# Mutating a minibinder against 7-carboxy-7-deazaguanine synthase

Target, 7-carboxy-7-deazaguanine synthase from Actinomycetes: MVTGGEPLLQRDGLAELVASLATMGKRVEIETNGTLVPGPALAASTAQFNVGVKLANSGMREDRRVRPDVIRTFAEMTACVWKFVVRDLADLDEISALEARFGLAPIWVMPEGTDTESTLAVMRSLADEVLARGWYLTPRLHILLWGDVRGR

Starting binder: HAARVVERKTLEFDLDNGIEPALARIRAIIDDMLRSHGVDPRNVSYVEMPSGTVRVVSDDDDSDVFIEVSVALRADPAGKKRATAEITLFDRS

This is the structural model for those sequences.
């Protein structure tokens, strides 16, 4: 997986690296915020794009985070996954609007959470709503597995 | 050099009785993998990656192994809730 900043700002150099890795038989995934297109070289050699469009909860202006032409470009690709970080159920309605507008699939949701005891109840509620919409959920796994285990 | 995969386990769980049984099983597998590679499970730290994958790293500076674990929840076509876990042990020599 290629991460760190917005990698598509450096897409020409990234295309050379990914093509080389793919020739060696390595599967490469790219994390992007969905504001820049990958170009044909990267699209051809990248195994999967993980597109994390920022929601209103990020505090960014919509015109900075929702780029319709870019989103449509990714949505037409077969190797694209849509990832969202959510804080509450209202964020899920925003995702549904983007899904309906652009035909996004598959959709993965990761809850933003901090508090161990309340997190389980909130994550159970989010899980039901996420799954009911036909989406995947990535739980806050370290909280669930090791909550306050570091303190032992 | 980049880390290499030494061992990988993929597991599926039904969630009819909640996620807690799946979490217990996942913890047991992580502990067994660590022990079988000379790492005491009581002496680890963990880092949540931006993807939601958790990396489990030995507190022992001499250890070259670490584990990455990820879990995804989904509804199957019949609407039943399921979890898929992937647990991978890496060697960074």
């Amino acid at each position: 997986m290629v991460t760190g900043g917005e990698p598509l700002l450096q897409r020409d150099g990234l295309a050379e690296l990914v093509a080389s890795l793919a020739t060696m038989g390595k599967r490469v995934e790219i994390e992007t915020n969905g504001t820049l297109v990958p170009g044909p070289a990267l699209a051809a050699s990248t195994a999967q794009f993980n597109v994390g469009v920022k929601l209103a909860n990020s505090g960014m202006r919509e015109d900075r985070r929702v780029r319709p032409d870019v989103i449509r470009t990714f949505a037409e690709m077969t190797a694209c996954v849509w990832k969202f970080v959510v804080r509450d159920l209202a964020d899920l309605d925003e995702i549904s609007a983007l899904e309906a507008r652009f035909g996004l699939a598959p959709i993965w949701v990761m809850p933003e959470g901090t508090d161990t005891e309340s997190t389980l109840a909130v994550m159970r509620s989010l899980a039901d709503e996420v799954l009911a919409r036909g989406w995947y959920l990535t739980p806050r796994l370290h909280i669930l597995l090791w909550g306050d285990v570091r303190g032992r | 050099h980049a880390a290499r995969v030494v061992e990988r386990k993929t597991l599926e769980f039904d969630l009819d009785n909640g996620i807690e049984p799946a979490l217990a099983r996942i913890r047991a597998i992580i502990d067994d993998m660590l022990r079988s590679h000379g790492v005491d499970p009581r002496n680890v730290s963990y880092v949540e990656m931006p993807s939601g994958t958790v990396r489990v790293v030995s507190d022992d500076d001499d250890s070259d192994v670490f584990i990455e674990v990820s879990v995804a929840l989904r509804a199957d076509p019949a609407g039943k809730k399921r979890a898929t876990a992937e647990i991978t042990l890496f060697d960074r020599s």

All structures and effects described here come from computation, and none has been measured experimentally.

## I26F, Y46N and G52L

Together, these binder mutations are predicted to be severely damaging, and the starting sequence remains the parent. Originally, helix residue I26 rests against target L145, strand residue Y46 covers target W146, and G52 lies near target M110, T138 and L141. The mutant cannot be placed reliably, so crowding by the larger phenylalanine and leucine is only a possible explanation.

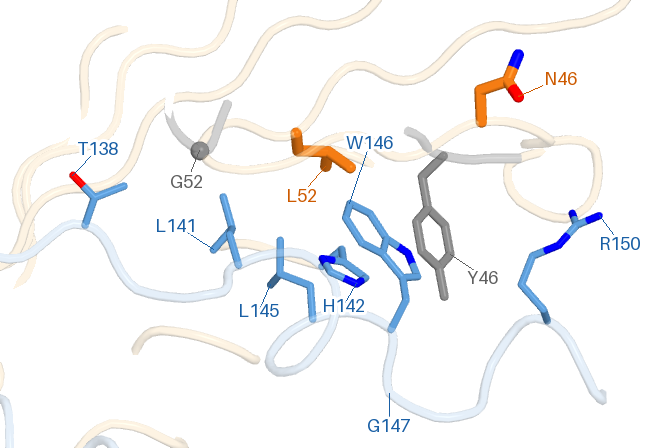
Y46N and G52L, overlaid on the parent's pose near target T138, L141 and W146, with old side chains gray, new ones orange and target residues blue. In every panel, a dashed line is a polar contact in that particular model; the description keeps to bonds found in a majority of the models.

## G18D, L73G and A75E

This design is expected to hurt binding and is discarded. In the parent sequence, L73 in strand 4 packs against target L131, L137 and P139 and forms a backbone hydrogen bond with L137; G18 and A75 make little or no contact. No dependable pose emerges, but glycine plausibly costs both hydrophobic packing and strand stability.

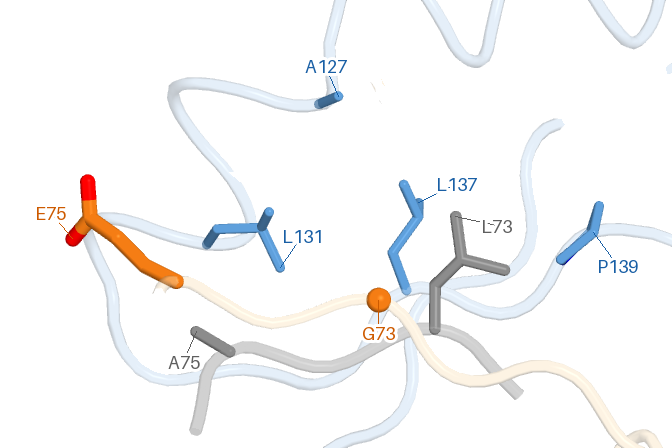
L73G and A75E beside target L131, L137 and P139.

## L23I, Y46H and V54Q

These mutations are predicted to be tolerated, without enough benefit to replace the parent. I23 preserves the helix's contacts with target L144 and L145. H46 still meets target W146 and adds a hydrogen bond to the backbone of target R152. Q54, in strand 3, gives up W146 but hydrogen bonds to target H142. The polar gains may offset the lost packing.

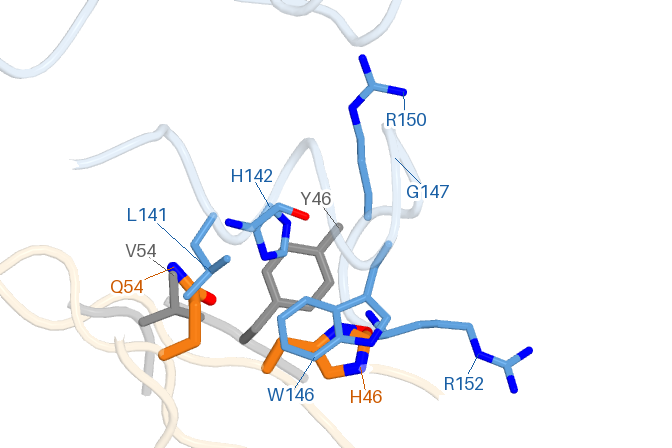
Y46H and V54Q near target H142, W146 and R152.

## S45N, S51N and D59Q

The modelled interface is essentially unchanged, and the parent sequence stays. Binder positions 45 and 59 make no lasting contact before or after mutation. In the loop at 51, asparagine, like serine, only grazes target M1, M110 and T138.

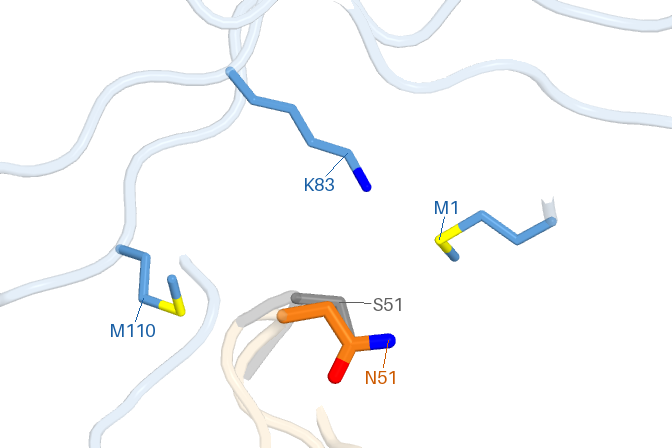
S51N with target M1, K83 and M110.

## Y46L, V56T and R74E

This combination is computed to be unfavorable and is dropped. The parent's Y46 and V56 both lie against target W146, while R74 lies against target Y136. Making the surface around the tryptophan more polar with threonine could be costly, but the mutant's position is too uncertain to single out a cause.

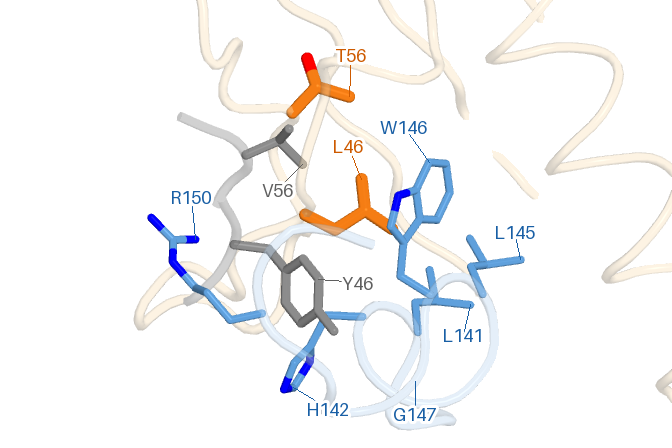
Y46L and V56T around target L141, H142 and W146.

## I26F, R27W and K81N

The design is predicted to weaken binding greatly, so it is set aside. In the parent sequence, I26 and R27 both contact target L145, R27 also hydrogen bonds to its backbone, and K81 forms a salt bridge with target D128. No reliable pose is found. Bulky rings may fit poorly on this helix face, and asparagine cannot supply the lost charge.

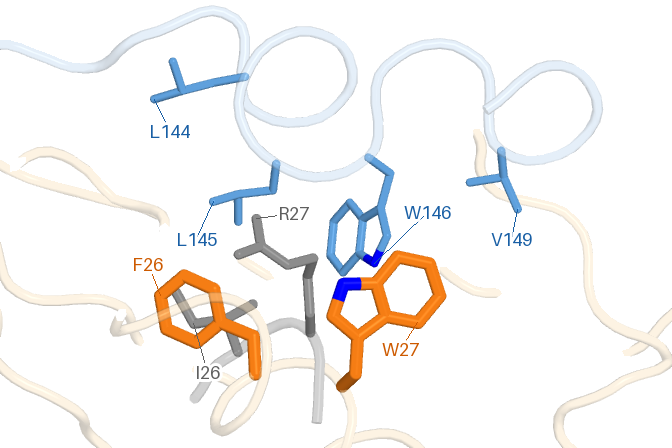
R27W and I26F facing target L144, L145 and W146.

## S51L, T53R and A75K

The modelled interface improves greatly, and this design becomes the parent sequence. Where serine hardly reached the target, L51 nestles against target N50, V81 and K83, and its backbone hydrogen bonds to target T138. Position 53, previously unengaged, now forms a salt bridge with target E29, despite the like charge of target R27 nearby. K75 extends far enough to pack against target L131.

Backbone hydrogen bonds also appear from binder G52 to target L141 and from binder V71 to target T138, although L73 leaves target P139. The binder seems to settle more closely, but the credit cannot be divided among the mutations.

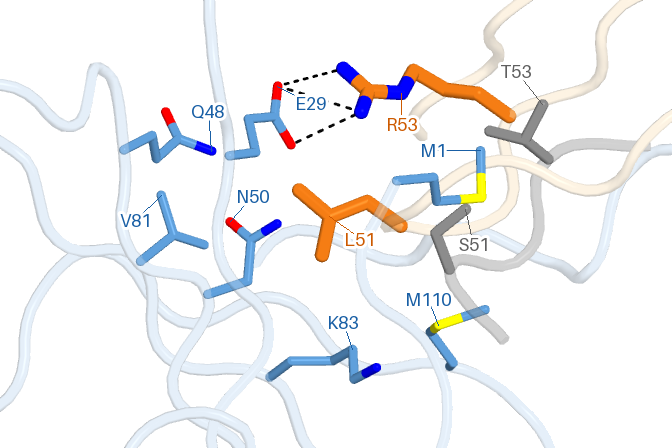
S51L and T53R with target E29, N50, V81 and K83.

## I30V, P50D and L51R

These mutations are computed to be strongly unfavorable and are not kept. The shorter V30 largely loses its helix contact with target W146, and D50 meets target M1. R51 abandons leucine's site for target M110, perhaps because a long cation suits the neighborhood of target K83 poorly. The binder's G52 hydrogen bond and R53 salt bridge both disappear.

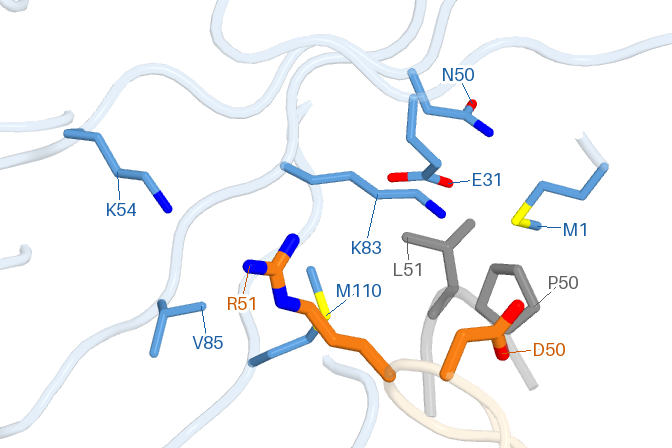
L51R and P50D near target M1, N50, K83 and M110.

## R27A, Y46K and K75M

Binding is predicted to weaken sharply, and the parent sequence is retained. Alanine at binder position 27 no longer reaches target L145. K46 contacts target W146 in place of tyrosine's H142 and V149, while M75 maintains the contact with target L131. Binder E48 also loses its packing on target H142, and the G52 hydrogen bond breaks, suggesting a disturbance beyond the mutated sites.

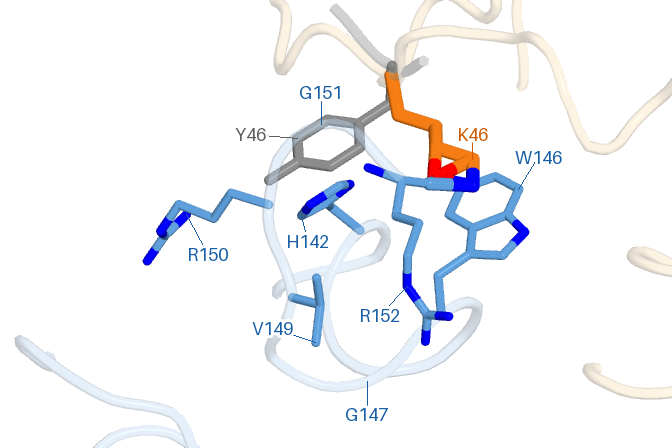
Y46K among target H142, W146 and V149.

## E48L, L51F and R74V

The modelled interface deteriorates markedly, so this design is abandoned. L48 in strand 2 still touches target H142 but cannot reproduce glutamate's salt bridge with target R140. V74 keeps the contact with target Y136. F51 lies against target K83 and M110, losing N50, V81 and the hydrogen bond to T138. Again the binder's G52 and R53 links are lost, as though the ring displaces the loop.

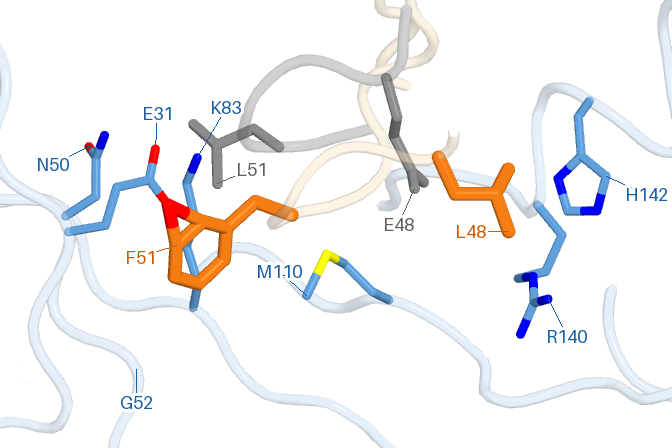
L51F and E48L with target K83, M110, R140 and H142.

## L23M, L51F and K75E

This design is expected to hurt binding substantially and is also dropped. M23 retains target L144 and L145, whereas E75 only brushes target L131 and A132. F51 spreads over target K83, W108, M110 and T138, yet the same G52 and R53 links vanish. Their loss with different accompanying mutations points toward phenylalanine, and suggests that broad contact cannot substitute for fit.

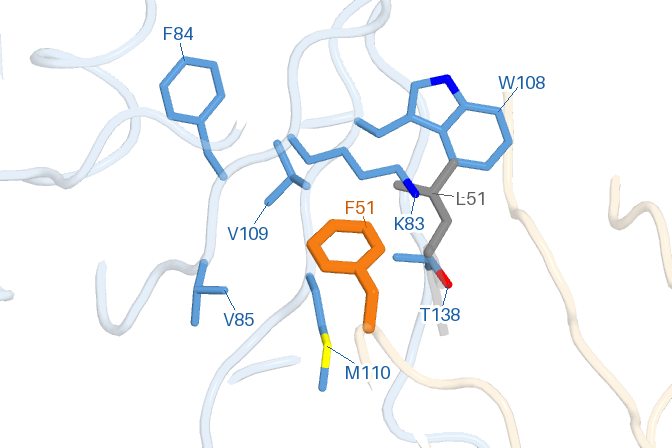
L51F against target K83, W108, M110 and T138.

## E20K, R27Y and V71S

These changes are predicted to be highly damaging, and the parent sequence stands. Its E20 pairs with target R124, R27 packs against target L145, and V71 contacts target L141 while its backbone bonds to T138. The mutant has no trustworthy pose. Charge reversal opposite R124 and a smaller, polar side chain beside L141 are both plausible liabilities.

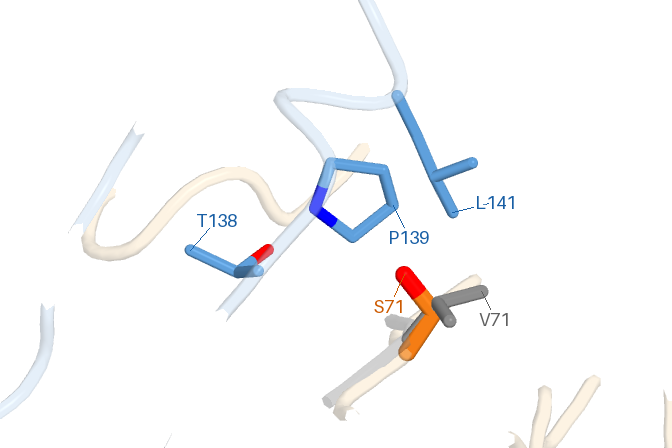
V71S beside target T138, P139 and L141.

## V54S, K80R and K81R

The design is computed to be about neutral and is not adopted. S54 trades valine's packing against target L141, H142 and W146 for a hydrogen bond to the H142 backbone. Like the earlier glutamine, it suggests that a polar residue can compensate here. In strand 5, R81 preserves the salt bridge with target D128, and position 80 remains unengaged.

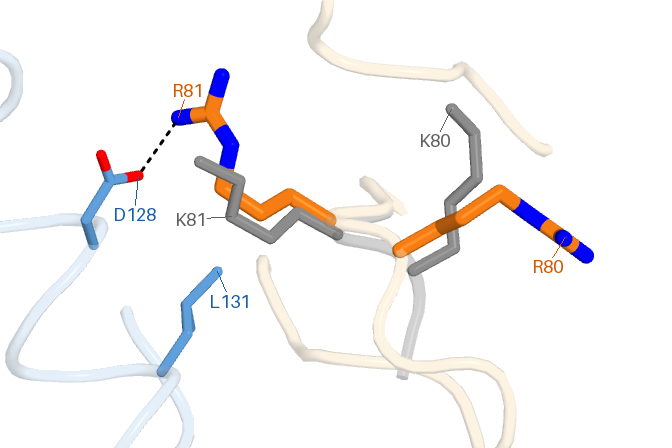
K81R and K80R with target D128 and L131.

## R27K, V44I and A72V

This set is predicted to strengthen binding and gives the new parent sequence. K27 keeps arginine's packing against target L145 and restores a hydrogen bond to its backbone. I44 reaches target W146, which valine did not steadily contact. V72 adds target Y136 to alanine's contact with W108. Slightly larger hydrophobic side chains probably fill gaps beside these aromatic rings, though no mutation is tested alone.

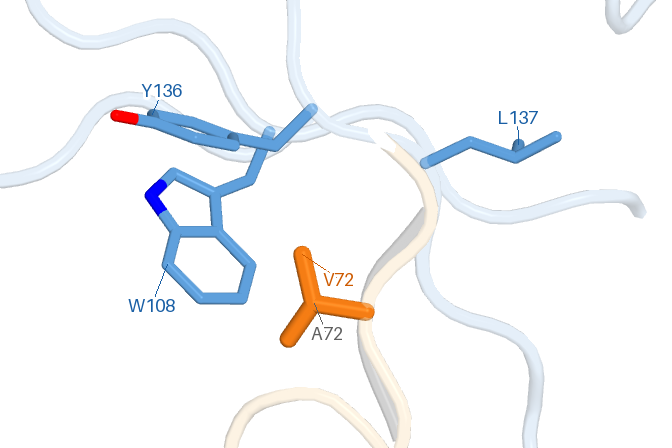
A72V next to target W108, Y136 and L137.

## E48V, L51Y and V69A

The combination is computed to be very unfavorable and is rejected. V48 loses the salt bridge with target R140, and A69 in strand 4 withdraws from target L141. Y51 hydrogen bonds to target E31 but gives up N50, W108 and the backbone bond to T138. The binder's K27 hydrogen bond is lost too, as is the R53 salt bridge, which has broken in every design replacing L51.

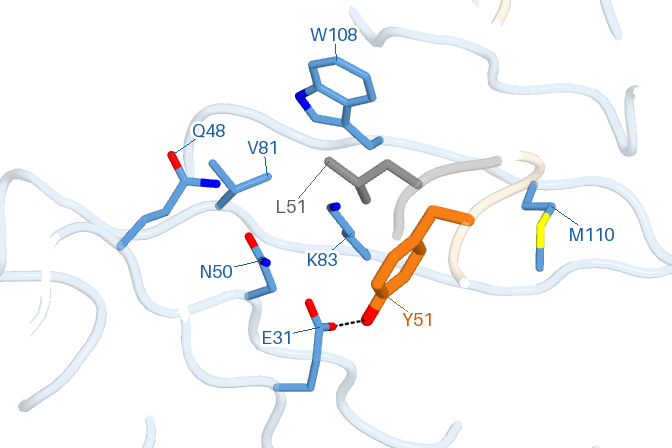
L51Y near target E31, N50, K83 and W108.

## N17A, S63L and D91R

These mutations are expected neither to help nor to hurt, and the parent sequence is kept. The binder's loop positions 17 and 63 and strand position 91 make no sustained target contact in either form, which probably explains their tolerance.

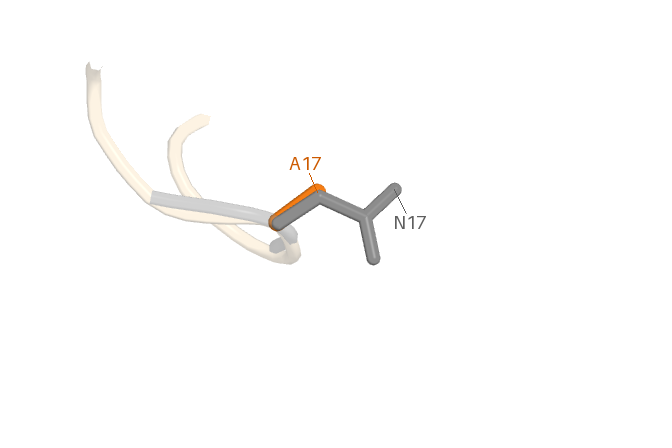
N17A, with no target residue close enough to be drawn.

## Y46P, E48P and V69A

This design is predicted to be advantageous and is carried forward. In strand 2, P46 keeps target W146 but releases H142 and R152, while P48 keeps target H142 without the R140 salt bridge. A69 again scarcely reaches target L141. Elsewhere, binder I19, K27 and V71 gain target M123, W146 and P139, respectively, while I26 packing, the K27 hydrogen bond and V71's contact with L141 are lost.

The contacts alone do not explain the gain, although proline may usefully restrain the backbone. Because V69A and loss of the R140 bridge are accommodated here, L51Y becomes the likelier cause of the earlier decline with E48V and V69A.

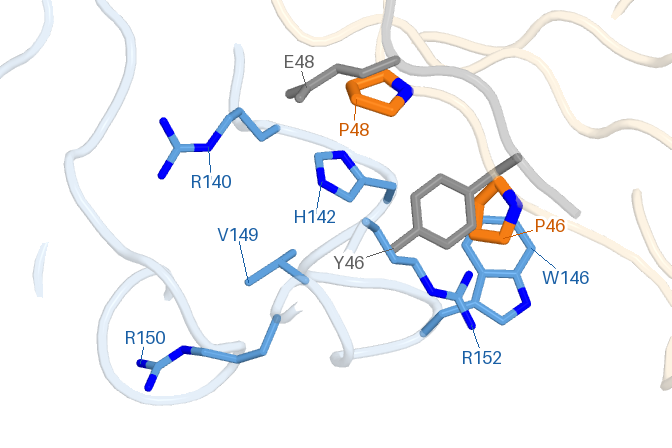
Y46P and E48P near target R140, H142 and W146.

## What the predictions favor

The best design carries R27K, V44I, Y46P, E48P, S51L, T53R, V69A, A72V and A75K. It is predicted to bind much better than the starting sequence, with a confidently modelled interface.

Final binder: HAARVVERKTLEFDLDNGIEPALARIKAIIDDMLRSHGVDPRNISPVPMPLGRVRVVSDDDDSDVFIEASVVLRKDPAGKKRATAEITLFDRS

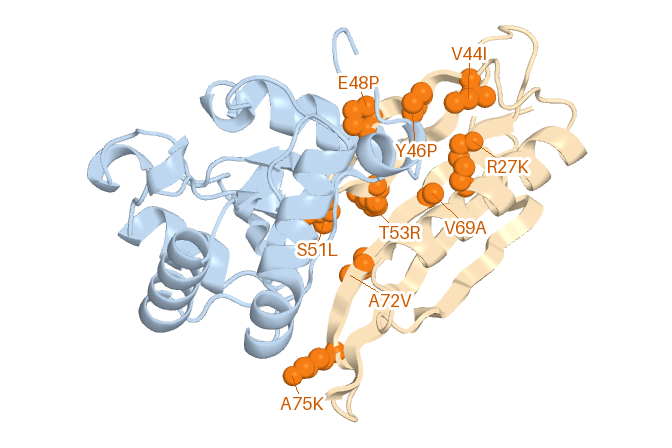
The final complex, with the target pale blue, the binder pale orange and side chains that differ from the start as orange spheres.

The predictions favor hydrophobic coverage of the target helix spanning L141 to W146, supplied by binder L23, I44, P46, P48, V54, V56 and the aliphatic part of K27. Position 54 also accepts polar side chains that bond to target H142. Alongside, binder V72 and L73 cover target W108, Y136, L131 and L137, while the backbones of binder residues 51, 52, 71 and 73 hydrogen bond to target L137, T138 and L141.

Leucine is favored at binder position 51, against target N50, V81 and K83. Complementary charges complete the interface: an acid at 20 for target R124, arginine at 53 for target E29, and lysine or arginine at 81 for target D128. The salt bridge with target R140 appears dispensable.

The computed results argue against aromatic residues or arginine at 51, and more tentatively against rings at 26 and 27, glycine at 73 and reversing the charge at 20. These cautions are inferences, since every design changes several residues at once.